# Designing a minibinder for the KH-like domain of Der

The target is the KH-like domain of the GTPase Der from Pelodictyon phaeoclathratiforme.

Target sequence: RKISTSVLNKFLEEALSHTHPSTKSGKELKIKYMTQINAAWPVFAFFCNDPLLVQANFRKFLENKLREHFSLEGVPISMRFMQK

Starting binder: SEDEEDAEELWKLIESGEISRKDAKKIIRIARRLGRRAMNKGKVSPRTKRYIILILEDVIDDLEKPLAVAKTKEDKELIKVIIKELKKILKEVQ

The two are predicted to dock like this:
Amino acid sequence: RKISTSVLNKFLEEALSHTHPSTKSGKELKIKYMTQINAAWPVFAFFCNDPLLVQANFRKFLENKLREHFSLEGVPISMRFMQK
Amino acid sequence: SEDEEDAEELWKLIESGEISRKDAKKIIRIARRLGRRAMNKGKVSPRTKRYIILILEDVIDDLEKPLAVAKTKEDKELIKVIIKELKKILKEVQ
């Protein structure tokens, strides 16, 4: 099943409004938008200023929020962080 | 960038969840090209090397999903071969 880009970006806005990811360098990670890729399993692309700023704890936070919000517990998913 | 284009090509090859032997060869060839660039001392920046590592790690993670749901033993073994080769490249880069 494909989740619309508008629904995904409402989720993204909500998820980030309560949590601001820290980075090792102090440079702010900015995730501009997300979408779901047309693939054989749920694949989510996040377009950001610098994918190297994404730390493991933030990646896990997003994964947990995605699984909870869209009922993906136990479902294999992929998350890609791409530079825009 | 050349690395971003390679990453997109790798991703396109795996997105269907069905990977032919021809696709597997192409995936490995592109990953080897990325690895060679990352190991090119004097011409690769530390940031570029880290980005190539991120690409390889993401592709390996993506491949583990279709491996888990592959229908035949032949399909599973092909994906395992790809993952093993990519992990080998990743270890050499690091």

All structures and binding effects described here come from computation, not from measurement.

## Helices 1 and 3 around target R80 and W41

The first design combines W11->Q in the binder's helix 1 with R47->K and P66->L in helix 3, and computed binding goes down sharply. In the parent, W11 lies against target R80, R47 pairs with target D50 and touches L52, and P66 rests on target W41. The new complex has no reliable pose, so contacts cannot explain the drop. The starting binder remains the parent.

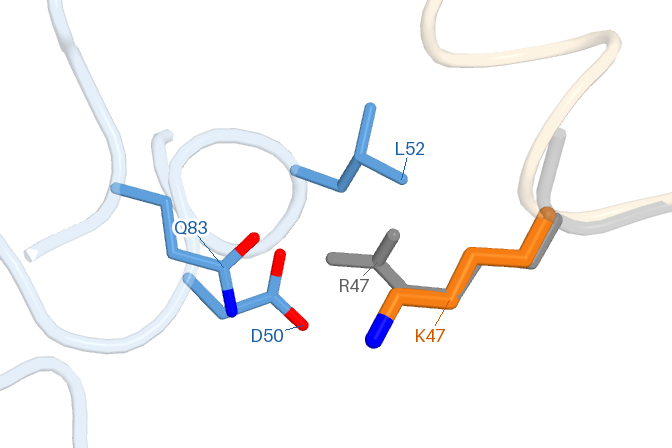
R47->K beside target D50, L52 and Q83, with the old side chain in gray, the new in orange and target residues in blue. Only one of the repeated predictions is pictured each time, with dashes for its possible hydrogen bonds; the text follows the consensus of the predictions, so the two can differ.

D62->M, in helix 3, leaves computed binding essentially unchanged. Methionine still meets target W41 but gives up aspartate's hydrogen bond to S78 and salt bridge to R80. New contacts may compensate: binder E8 pairs with target R80, binder I14 reaches target W41, and binder Y51 reaches target L52. The replacement is not kept.

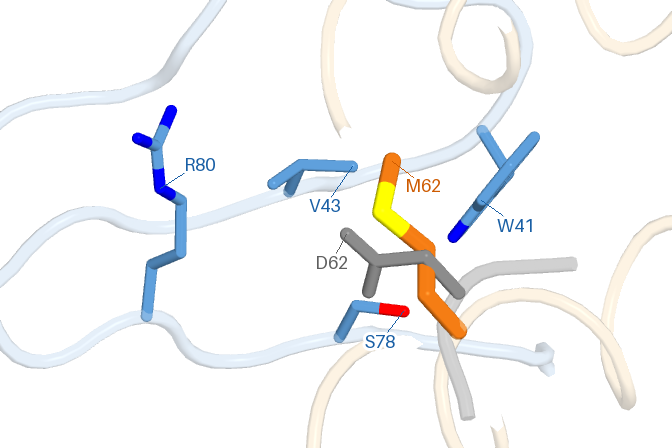
D62->M with target W41, V43, S78 and R80.

With W11->R and R47->E, the modelled interaction gets much weaker, and the parent stands. No dependable pose emerges. In the parent's geometry, arginine would face target R80 and glutamate would face target D50, so charge repulsion at either site is a plausible cause.

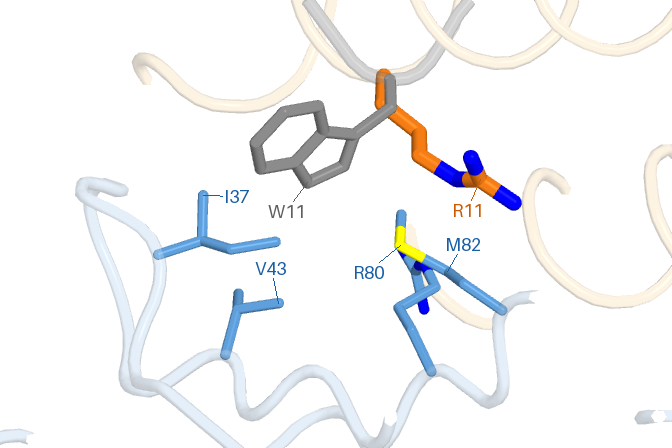
W11->R with target I37, V43, R80 and M82.

G17->V, in the loop after helix 1, sends computed binding down and is dropped. Glycine only grazes target A40 and W41, whereas valine sits against A40. Binder Y51 gains contact with target L52, but binder R50 loses it, and binder D62 leaves target W41. The added bulk may shift how the binder sits.

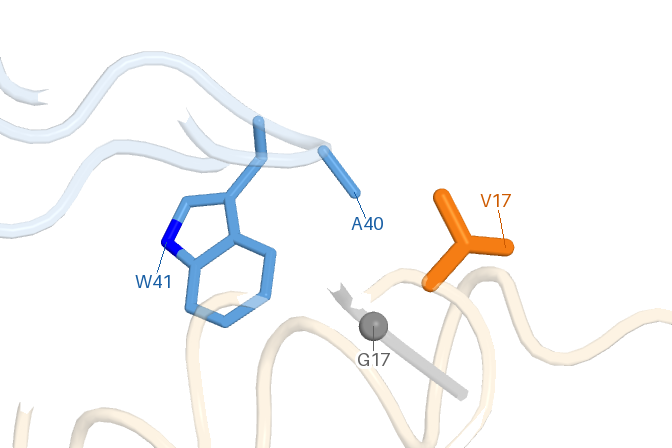
G17->V next to target A40 and W41.

The next design carries P66->A, and the modelled interaction gets stronger. Both residues rest on target W41, so the contacts do not explain the gain. Alanine probably suits helix 3 better because it restores the backbone NH that proline lacks. This design becomes the parent.

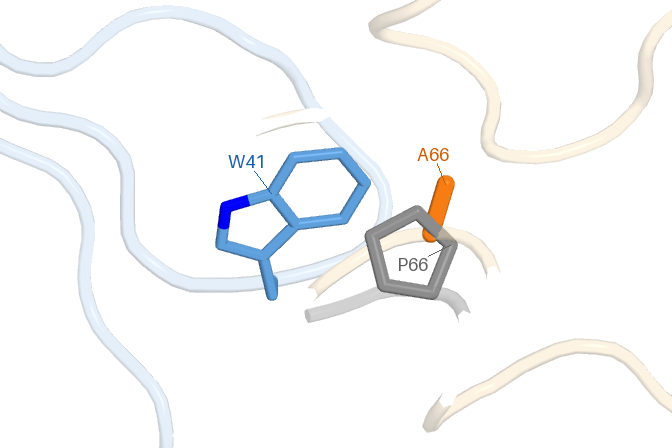
P66->A against target W41.

## Charge pairs at target D50 and R80

Pairing E18->K with R47->E lowers computed binding, and neither is kept. Binder loop position 18 has no lasting target contact in either form. At position 47, glutamate loses the salt bridge to target D50 and most of the contact with L52. Binder E15 and R50 also lose their packing on target A39 and L52, respectively. The reversed charge near D50 is the likelier cause, though it is not tested alone.

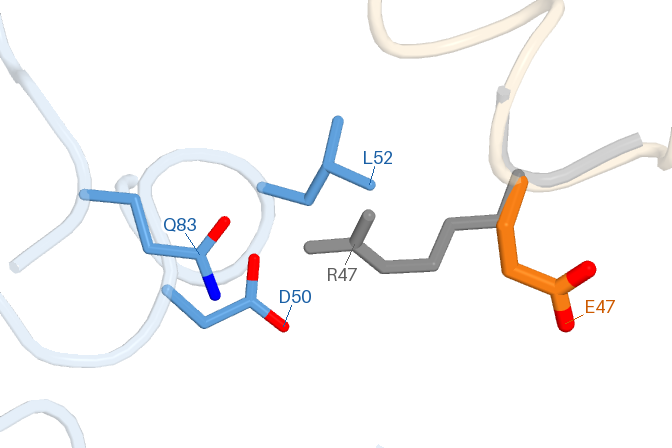
R47->E with target D50, L52 and Q83.

When E15->Q and S16->V, at the end of helix 1, accompany R47->K, the modelled interaction gets weaker. Q15 preserves glutamate's contacts with target A39 and A40 and adds a hydrogen bond to R80, while binder position 16 still only brushes A40. K47 keeps the bridge to target D50 but lies near the like charge of target K27. That repulsion may contribute, as may packing lost between binder R50 and target L52, and between binder K65 and target P76. The parent is retained.

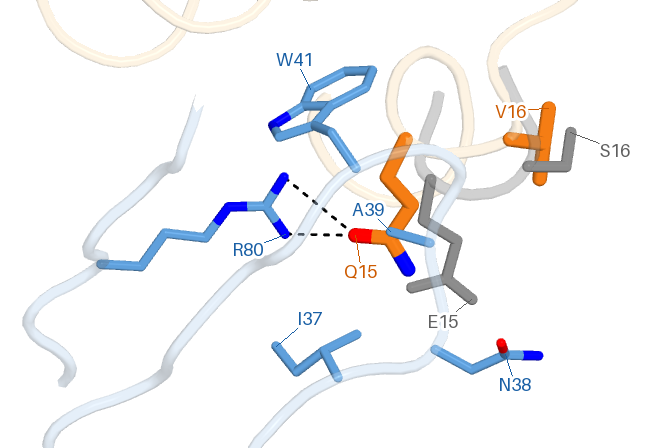
E15->Q and S16->V with target I37, N38, A39, W41 and R80.

D62->E takes computed binding down and is set aside. The longer acid still touches target W41 and pairs with R80, but no longer hydrogen-bonds to S78. Methionine loses that bond without a net penalty, so the cost may lie elsewhere: binder W11, E15 and R50 lose packing on target M82, A39 and L52, respectively, although E15 gains a bridge to R80.

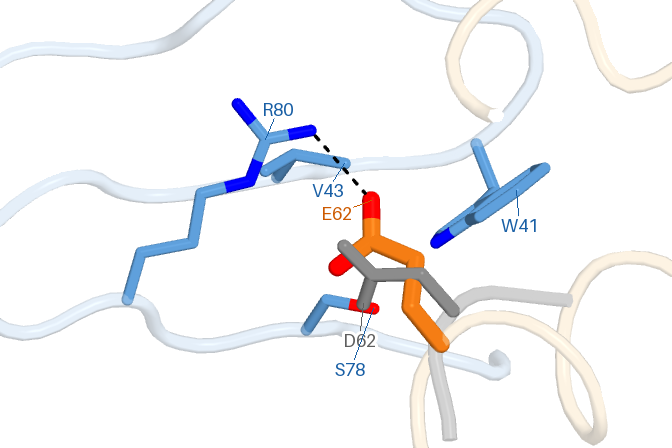
D62->E with target W41, V43, S78 and R80.

## Helix 3 over target P51 and L52

With G35->A in helix 2 and L54->M in helix 3, computed binding goes up. Binder position 35 makes no steady target contact, and methionine covers target P51 and L52 just as leucine does. Alanine may stabilize its helix, or flexible methionine may fit this nonpolar patch better, but the contacts do not say which. Both pass into the new parent.

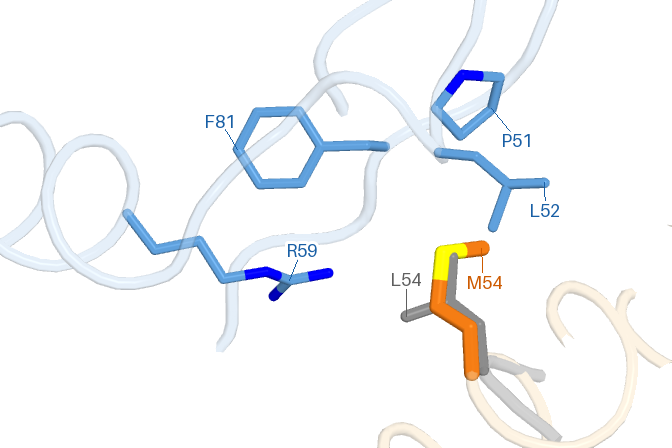
L54->M with target P51, L52, R59 and F81.

W11->H together with M54->H weakens the modelled interaction, so the parent stays. H11 remains on target R80 and hydrogen-bonds to it, but loses tryptophan's contact with M82. H54 holds target L52 and lets go of P51. The lost nonpolar packing seems to outweigh the polar gains, which include a bridge from binder E15 to target R80.

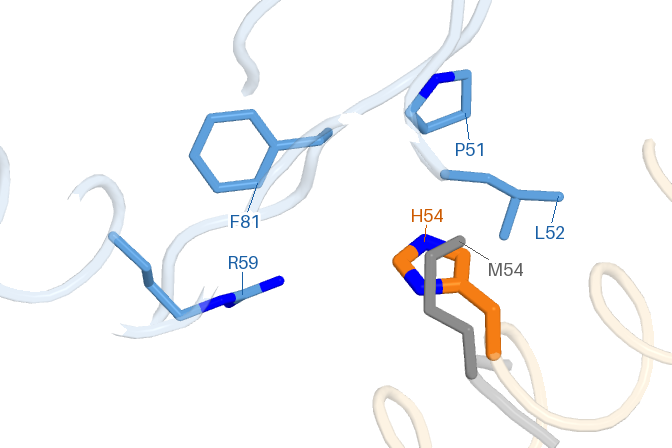
M54->H with target P51, L52, R59 and F81.

Another design makes R47->W, Y51->D and K65->Y along helix 3, and computed binding falls steeply. In the parent, R47 pairs with target D50, Y51 touches target L52, and K65 lies across target W41 and P76 while hydrogen-bonding to the I77 backbone. All these contacts are at risk, but the new pose is too uncertain to single out a cause. Nothing is carried forward.

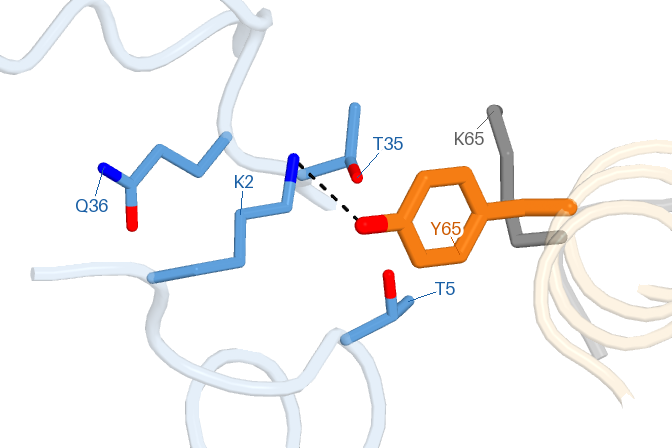
K65->Y with target K2, T5, T35 and Q36, the old binder overlaid on the new pose.

## The target's W41 loop and P76

E15->F, R47->I and Y51->F together make the modelled interaction weaker and are discarded. F15 keeps the contact with target A39 and the backbone bond to A40, and adds I37, W41 and V43. However, I47 cannot pair with target D50, and both I47 and F51 merely skim target L52. Binder R50 and D62 also come off target L52 and W41, respectively. These helix 3 losses may mask a useful ring at position 15.

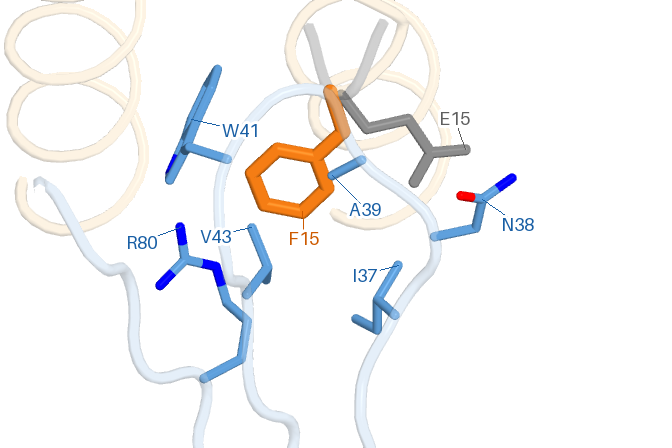
E15->F with target I37, N38, A39, W41, V43 and R80.

With W11->F, E15->Y and A68->M, computed binding goes up. Y15 retains the backbone bond to target A40 and spreads over I37, A39, W41, V43 and R80. M68, in helix 3, settles on target P76, which alanine hardly reaches. F11 keeps target R80 but loses M82, and binder D62 loses its bridge to R80. Broader packing plausibly accounts for the gain, though no single replacement can be credited. This design becomes the parent.

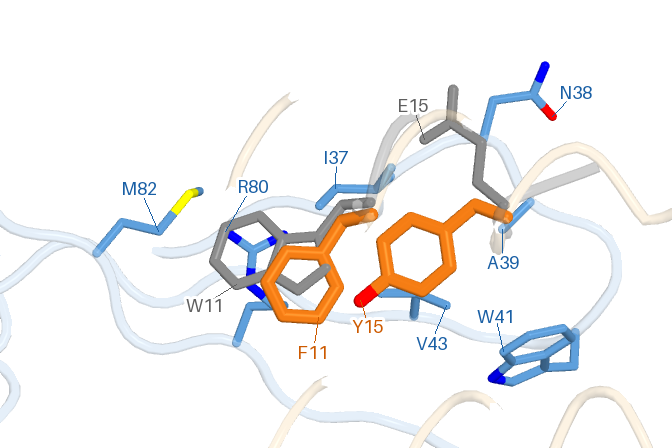
E15->Y and W11->F with target I37, A39, W41, V43, R80 and M82.

After D62->I, K65->I and A66->F, the modelled interaction is about as strong as before. All three positions still touch target W41. I62 trades the hydrogen bond to target S78 for packing on S78 and R80, and I65 loses target P76 and the I77 bond. Binder Y15 stops packing on target W41 and R80 and hydrogen-bonds to R80 instead, while binder R47 bonds to target Q83 and binder Y51 reaches target P51. Gains and losses appear to cancel, and the parent is kept.

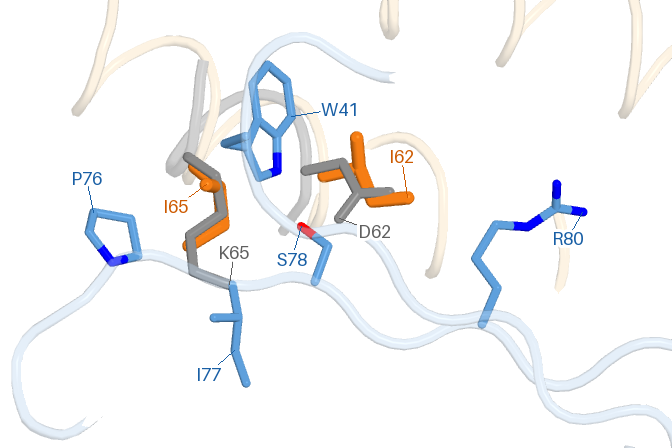
K65->I and D62->I with target W41, P76, I77, S78 and R80.

## The whole interface

The best design carries W11->F, E15->Y, G35->A, L54->M, P66->A and A68->M, and its computed binding is far stronger than the starting binder's.

Final binder: SEDEEDAEELFKLIYSGEISRKDAKKIIRIARRLARRAMNKGKVSPRTKRYIIMILEDVIDDLEKALMVAKTKEDKELIKVIIKELKKILKEVQ

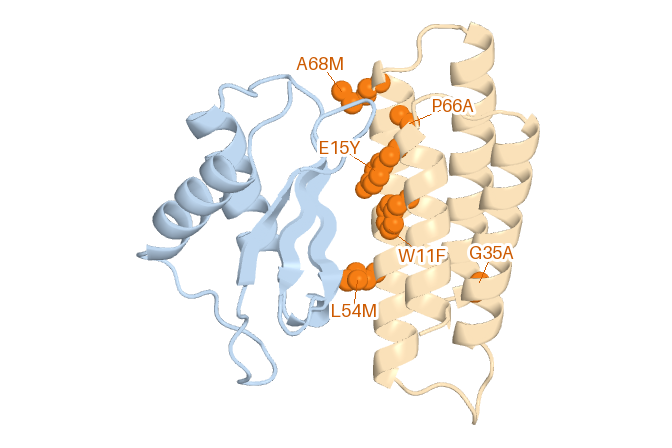
The final complex, with the target in pale blue, the binder in pale orange and side chains that differ from the start as orange spheres.

On binder helix 1, the predictions favor aromatic side chains: one at position 11 against target R80, and tyrosine at 15 across the target surface from I37 to V43. On helix 3, they favor keeping arginine at 47 opposite target D50, with R50 on target L52 and a nonpolar residue such as M54 over target P51 and L52. Binder D58 pairs with target R59, though it is never varied. Farther along, binder D62, K65, A66 and V69 surround target W41, and M68 covers target P76. Position 62 also tolerates methionine, and positions 62, 65 and 66 accept a hydrophobic set without net gain.

The predictions disfavor valine at binder position 17, glutamate at 62 and proline at 66. Polar replacements at 11 or 54, and any replacement of R47, also accompany weaker computed binding, although that evidence comes only from designs with several replacements.